Fitting a minibinder to a DUF968 domain

An oily patch bordered by polar groups poses a double problem for a binder. Nonpolar side chains gain from being covered, while polar groups that lose their water need new hydrogen-bond partners. The site on this DUF968 domain-containing protein from Enterobacterales has both, with a helix rich in leucine and valine beside loops of mixed chemistry. All structures and binding effects described here are computed predictions, and none has been measured.

Target sequence: MVKGIITLVGDEAPLAGFMLRPKLQRWESTTYLRWVKTQPCSACGNPADDPHHIINAGLGLGGIGTKTHDLFVIPLCRRCHDELHRDVGGWEQRNGSQLVLLVQFLNRALGIGAIVKA

Starting minibinder: MKEEIKAGLQRFADENGDRLSYETAEKGEVAFFIFTYDDIDVIFLIDGDLANMIPLKQDSPDEPDSFTIVDAIRVSSAEEAVQAMKDVIAENQ

Predicted complex (target, then binder):
Amino acid sequence: MVKGIITLVGDEAPLAGFMLRPKLQRWESTTYLRWVKTQPCSACGNPADDPHHIINAGLGLGGIGTKTHDLFVIPLCRRCHDELHRDVGGWEQRNGSQLVLLVQFLNRALGIGAIVKA
Amino acid sequence: MKEEIKAGLQRFADENGDRLSYETAEKGEVAFFIFTYDDIDVIFLIDGDLANMIPLKQDSPDEPDSFTIVDAIRVSSAEEAVQAMKDVIAENQ
């Protein structure tokens, strides 16, 4: 069973006494990303090389220069990852939506205990 | 079930906008919601009839690399999803 310890980096508490609602917090975990790389490529099933942060999914999370949520990754082999970056639309047409693949991957991670209950 | 839960969660977030922030994305039968209240992220994964809620709470400010998933729960209605979120928020204050 993979441990459910997940890293949160760069989060700062709001100032006491003056409360603007914090924007969606960024979640980062190198332990989780390391585990993701051990899983089959979500597109082709070959061994993965990269944790790929989904892009253009409408979550308002930037992908350029920031890795804003490490939970929002799918495992991809280098070839599939390169193909995705060349043509996101065509890739999704052939392999399925990144959002769908992400939700399916996360539900499986829950089912096998990679994301553990408290 | 997706549209019911989505609508309920959106209404709940809108009614509590000063205390909750959220992001959502959807495609086909899949929806993905992330809500943030203080140091708690609550994630809903909805795929047709399957809906899971994953609350994430940082274990300690002194251990920024440590995080506990608090009671990942399957939900089956808008009422259950909203109540589950309220329960997580209440238990972690």

The 93-residue binder meets the site with its beta strands. Its Val30, Phe32, Leu45 and Ile54 lie against the target helix, while its Glu23, Ile34 and Phe67 reach the loops. Each trial alters the best design so far, called the reference, and is compared with it. Every change is in the binder.

1. Ile54Gly, in strand 4, ranks far worse and is dropped. The isoleucine rests against target Leu110, and glycine has no side chain to take its place. The variant cannot be placed reliably on the target, so its contacts are unknown. Lost nonpolar cover and a floppier strand are both plausible causes.

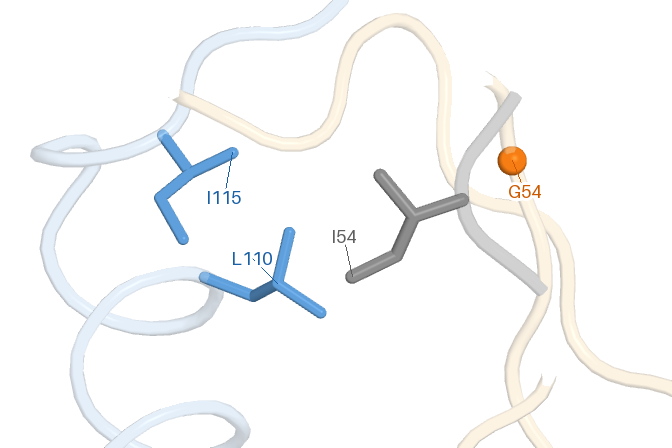
Ile54Gly laid onto the earlier pose near target Leu110 and Ile115, with close-ups showing the old side chain in gray, the new in orange and target residues in blue. Each close-up shows one of several predicted models, with close polar atoms joined by dashes; only those that persist from model to model count as bonds in the text.

2. Phe32Leu, in strand 2, ranks better and gives a new reference. The ring touches target Leu59, Phe72, Leu99, Leu102, Val103 and Leu106, and of these leucine keeps Leu59, Phe72 and Leu99. The binder also moves, which suggests that a smaller hydrophobic group lets the sheet settle more comfortably even though it reaches less of the helix.

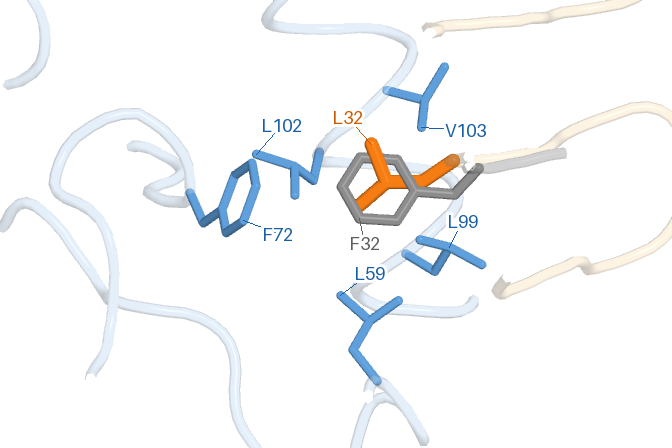
Phe32Leu among target Leu59, Phe72, Leu99, Leu102 and Val103, with the old binder laid onto the new pose.

3. With Glu91Ser, in helix 2, the design ranks about the same, so the reference stands. The pose moves, but neither residue has a lasting contact with the target, and this charge appears to matter little.

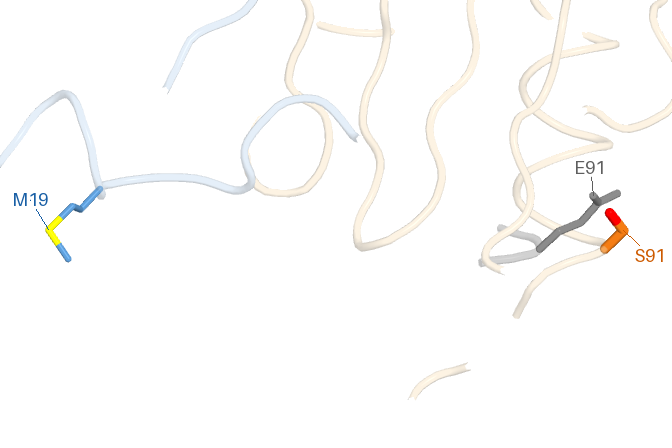
Glu91Ser, shown with target Met19.

4. Lys27Glu, in strand 1, leaves the ranking essentially level and is not adopted. Lysine lies against target Ser97 and Val100. In a shifted pose, glutamate keeps the Val100 contact and hydrogen-bonds to Ser97. That bond may only repay the cost of taking water from the carboxylate.

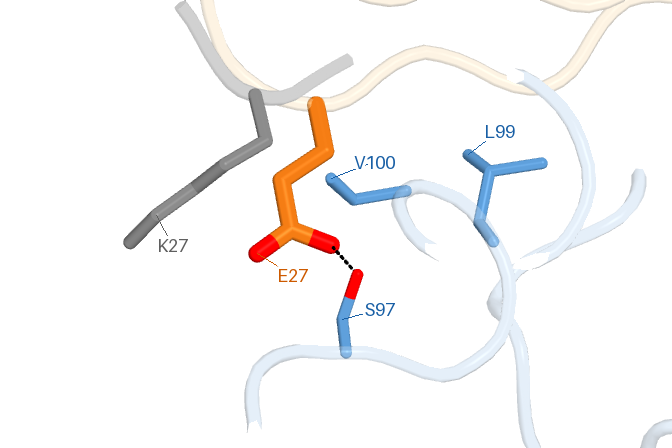
Lys27Glu beside target Ser97, Leu99 and Val100.

5. Glu23Asn in strand 1 and Asn52Val in strand 4 together rank worse and are discarded. Glu23 hydrogen-bonds to the backbone of target Gly60, Leu61 and Gly62, whereas the shorter asparagine just leans on Leu59. Asn52 bonds to target Asn107 and touches Leu110, while valine, lacking a polar side chain, only grazes Asn107. The binder shifts, and its Leu50 leaves Asn107. Either change could be responsible.

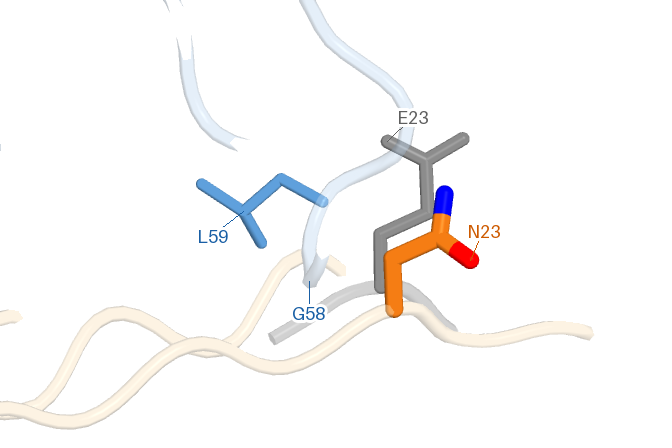
Glu23Asn near target Gly58 and Leu59, with the old binder laid onto the new pose.

6. Pairing Lys27Glu with Asp71Gly, in strand 5, ranks better, and both are carried forward. Glu27 again bonds to target Ser97, while Gly71 gives up most of the aspartate's contact with target Lys117. In the new pose, binder Asp41 bonds to target His69, and binder Leu56 and Ile69 reach target Leu71 and Trp27, respectively. Since Lys27Glu alone is neutral, the gain seems to need Gly71, alone or with Glu27, perhaps because it lets the sheet reposition.

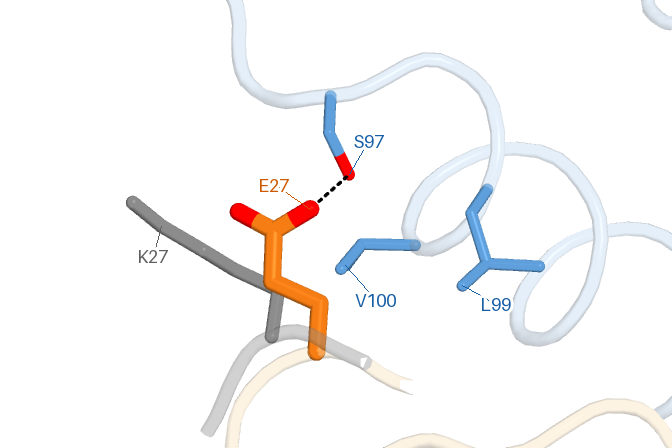
Lys27Glu, from the paired change, with target Ser97, Leu99 and Val100.

7. Asp41Gln, in strand 3, ranks better and joins the reference. Glutamine retains the hydrogen bond to target His69 and adds one to the backbone of Gln25. It is longer than aspartate and can donate as well as accept, which probably suits this gap between loops. As the pose adjusts, binder Leu45 gains a backbone hydrogen bond to target Asn107, and binder Ile54 meets target Ile115.

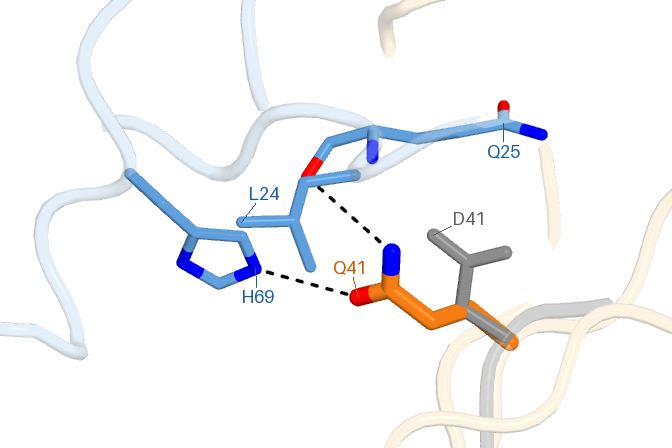
Asp41Gln with target Leu24, Gln25 and His69, the old binder laid onto the new pose.

8. The loop change Gly17Pro makes no real difference to the ranking and is left out. Proline restricts the backbone and the pose shifts, but neither residue holds a consistent target contact in this comparison.

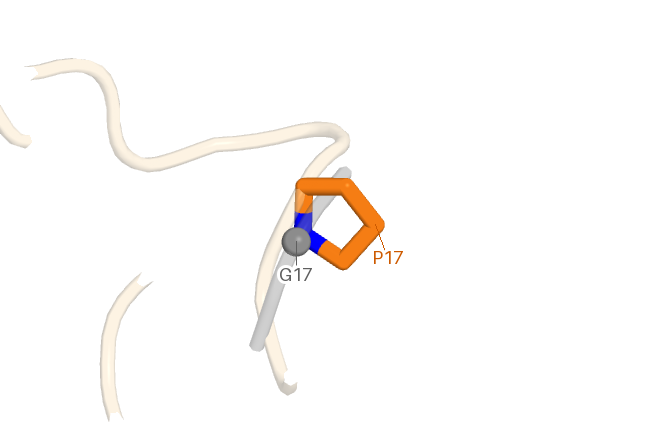
Gly17Pro, with no target residue close enough to draw.

9. A design carrying Asn52Gln and, in strand 5, Val70Gln ranks worse and is set aside. Gln52 still bonds to target Asn107 and touches Leu110, and position 70 only brushes target Lys117 either way. The losses lie elsewhere: binder Leu32 leaves target Val103, and the Leu45 and Ile54 contacts gained in trial 7 disappear. A longer amide may keep its bond by displacing the sheet, though the changes are not tested separately.

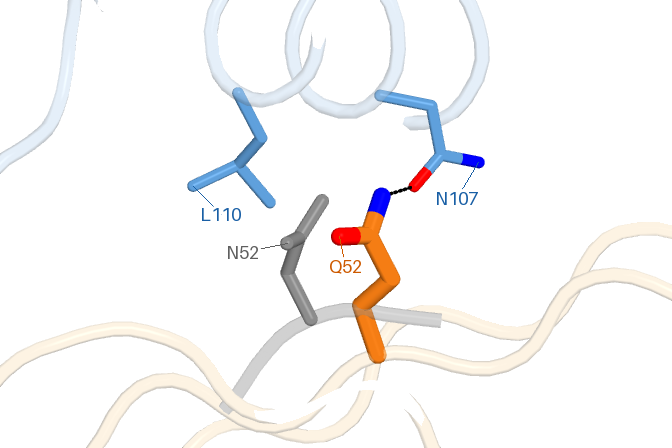
Asn52Gln beside target Asn107 and Leu110.

10. Asn52Thr with the loop change Ser76Thr ranks worse, and neither is kept. Threonine touches target Leu110 but misses the bond to Asn107, possibly for lack of reach. Position 76 stays out of regular contact. The binder moves, its Leu32 and Leu45 lose target Val103, and Leu45 also loses its bond to Asn107. New contacts, including a salt bridge from binder Asp65 to target Arg26, apparently do not compensate.

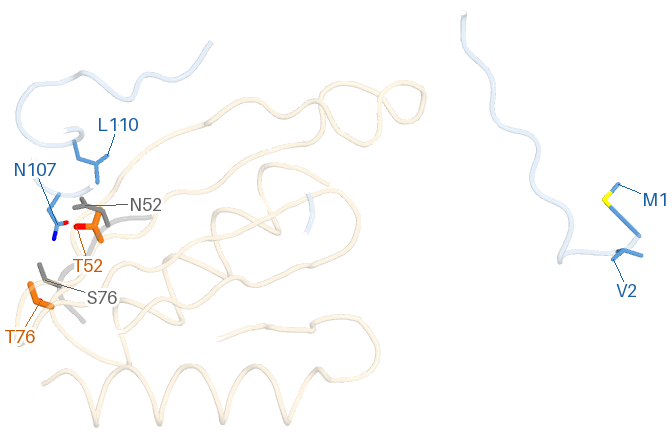
Asn52Thr and Ser76Thr with target Met1, Val2, Asn107 and Leu110.

11. Phe67Arg, in strand 5, ranks worse, so phenylalanine stays. Arginine keeps the contact with target Gln25 and adds Trp27, so the local contacts do not explain the result. The shifted pose gains some packing elsewhere but loses the Leu45 and Ile54 contacts from trial 7, which may matter more.

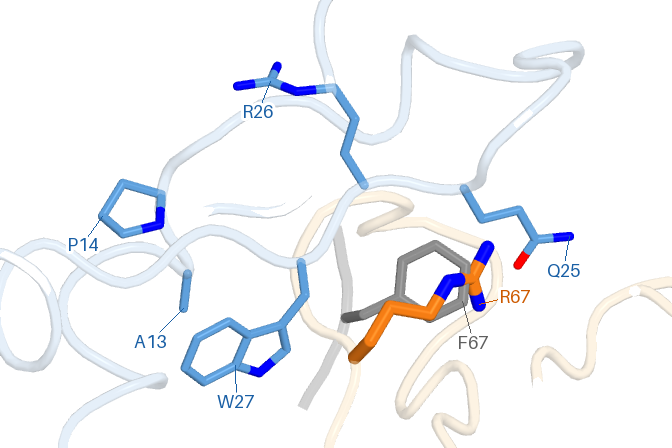
Phe67Arg near target Gln25, Arg26 and Trp27.

12. Thr36Val in strand 2 and Asp65Gly in a loop rank better as a pair, and both enter the reference. Threonine only skims target Lys23 and Gln25, while the similarly shaped but nonpolar valine nestles against Pro22, Lys23 and Leu24. Asp65 hardly reaches target Arg26, whereas Gly65 bonds backbone to backbone with Glu28. The pose shifts, bringing binder Ser21 to the backbone of target Pro22 and binder Ile43 to target Leu71. Either change, or both, could supply the gain.

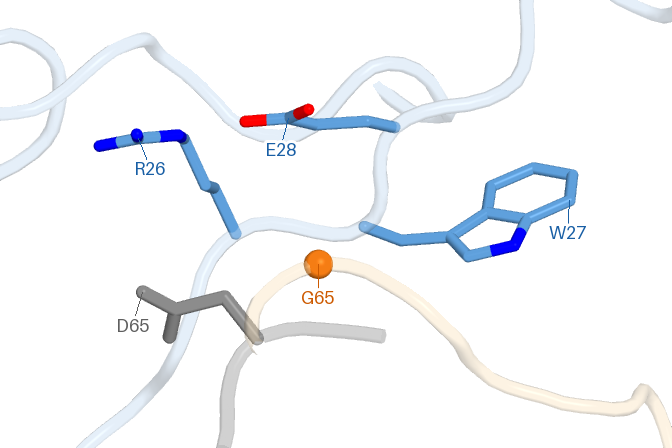
Asp65Gly with target Arg26, Trp27 and Glu28, the old binder laid onto the new pose.

13. With Glu23Phe, the design ranks worse and is not retained. Here glutamate only lightly touches target Leu59 and Gly60, while the ring sits against Leu24 and Leu59. However, binder Ser21 loses its bond to target Pro22, and binder Val36 loses Pro22 and Lys23. The bulky ring may win its own contacts at its neighbours' expense.

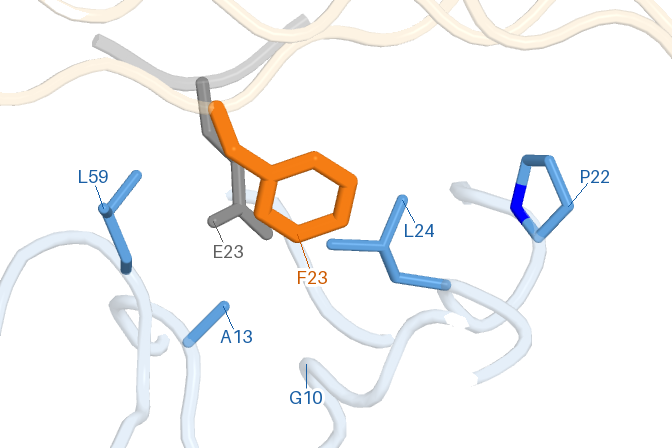
Glu23Phe near target Pro22, Leu24 and Leu59, with the old binder laid onto the new pose.

14. Combining Arg19Leu in a loop with Ile69Met in strand 5 ranks worse, leaving the reference as it is. Position 19 makes only glancing contacts in either form. Ile69 touches target Trp27 and pairs its backbone with Ala118, and methionine exchanges both for contact with Ile115. Beta-branched isoleucine may hold the strand better for pairing, but a cost from Leu19 cannot be excluded.

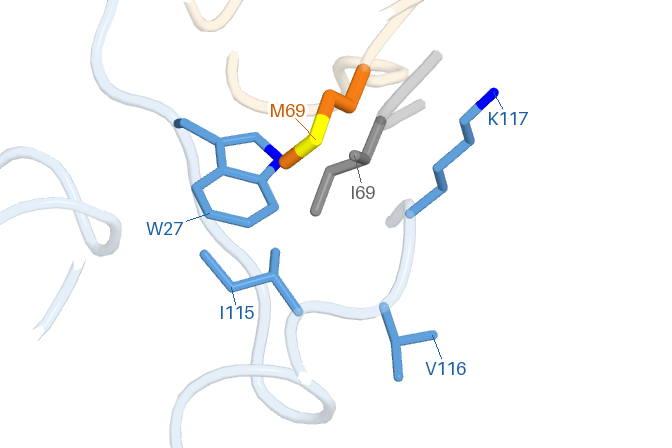
Ile69Met with target Trp27, Ile115, Val116 and Lys117.

15. Pro55Ala, in strand 4, ranks better and is kept. Neither residue has a persistent target contact. Binder Glu23 gains target Leu59, while binder Phe67 loses a backbone bond to target Trp27 and Ile69 loses its packing there, so the contacts offer no clear explanation. Alanine restores the backbone NH that proline lacks and may make a more regular strand.

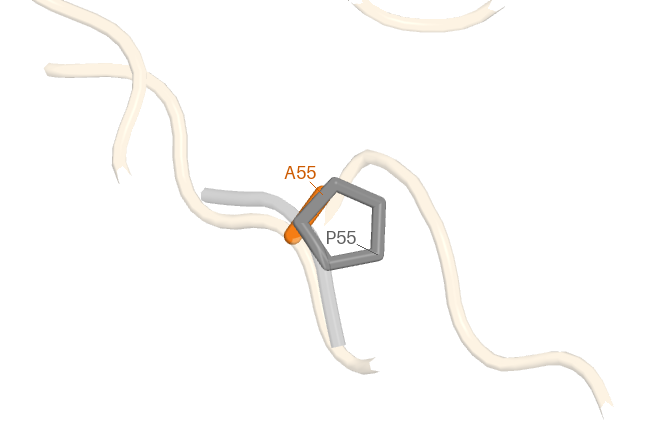
Pro55Ala, with no target residue within drawing range.

16. Gly65Tyr ranks about level with the reference, which keeps glycine. Tyrosine preserves the backbone bond to target Glu28, lies along Gln25, Arg26 and Glu28, and hydrogen-bonds to Arg26. Those additions may be offset as binder Ile34 and Leu56 lose target Leu59 and Trp27, respectively. The backbone pairing evidently does not require glycine.

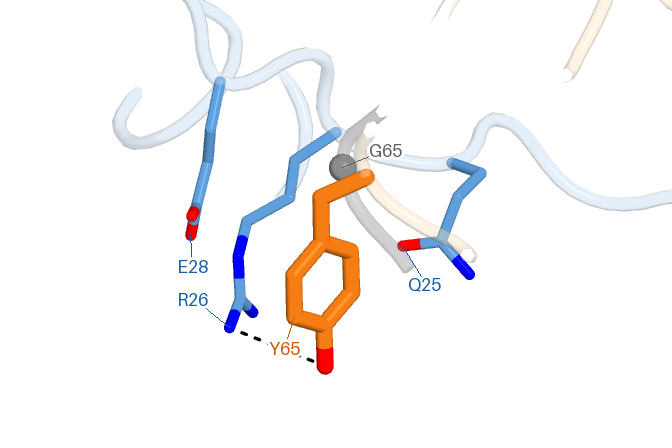
Gly65Tyr alongside target Gln25, Arg26 and Glu28.

17. Leu45Tyr, in strand 3, ranks worse and is dropped. Both residues touch target Val103 and Leu106, but with tyrosine the backbone bond to Asn107 gives way to simple packing. Binder Ile54 loses target Leu110, and binder Glu23 loses target Leu59 and its bond to Gly60. The larger ring probably props the sheet away from the helix.

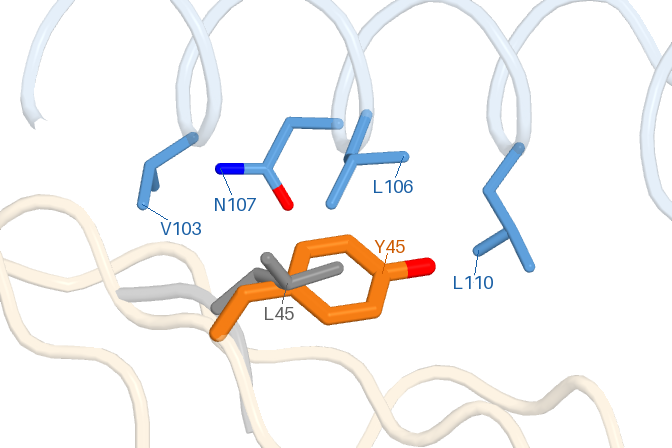
Leu45Tyr against target Val103, Leu106, Asn107 and Leu110.

18. After Ser21Asn, in strand 1, the ranking is much the same, and serine remains. Both side chains bond to the backbone of target Pro22, so either small polar residue seems adequate. Asparagine adds packing against Pro22, while binder Gly17 loses a backbone bond to target Arg21.

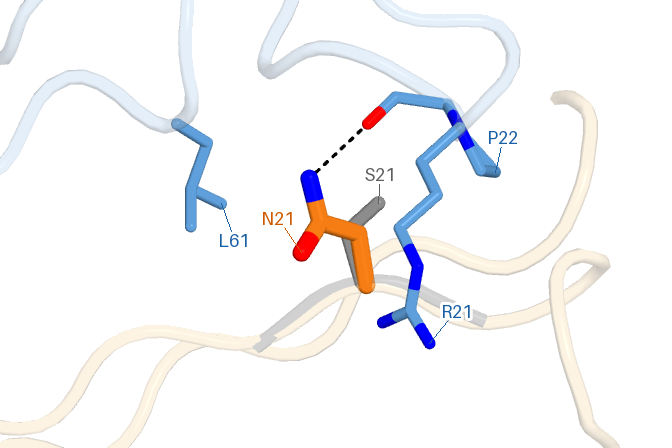
Ser21Asn with target Arg21, Pro22 and Leu61.

The best design overall comes from trial 15 and carries Lys27Glu, Phe32Leu, Thr36Val, Asp41Gln, Pro55Ala, Asp65Gly and Asp71Gly. It ranks far better than the start, and its interface is predicted with confidence.

Final sequence: MKEEIKAGLQRFADENGDRLSYETAEEGEVALFIFVYDDIQVIFLIDGDLANMIALKQDSPDEPGSFTIVGAIRVSSAEEAVQAMKDVIAENQ

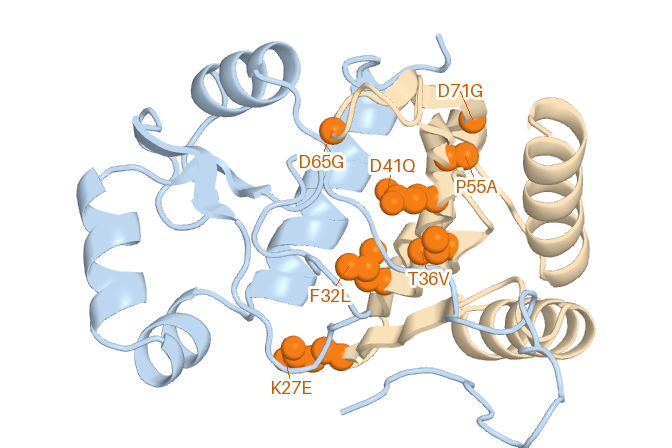
The whole final complex, with the target pale blue, the binder pale orange and side chains that differ from the start as orange spheres.

For this target, the predictions favor a sheet with a centre of medium-sized aliphatic side chains. Binder Val30, Leu32, Ile34, Ile43, Leu45 and Ile54 cover the target helix and the nearby Leu59, Leu71 and Phe72. Leucine is preferred to the aromatic rings tried at 32 and 45, and removing the side chain at 54 is especially costly.

Around that centre, they favor polar groups of suitable reach: binder Gln41 for target Gln25 and His69, binder Glu23 for the backbone around target Gly60 and, on the evidence of paired changes only, binder Asn52 for target Asn107. At the rim, the favored binder has nonpolar Val36 and Phe67, with backbone pairing at 65 and 69. Alanine is preferred to proline at 55, and Gly71 helps at least alongside Glu27. The main thing to avoid is a larger side chain that gains local contacts while unseating the rest of the sheet.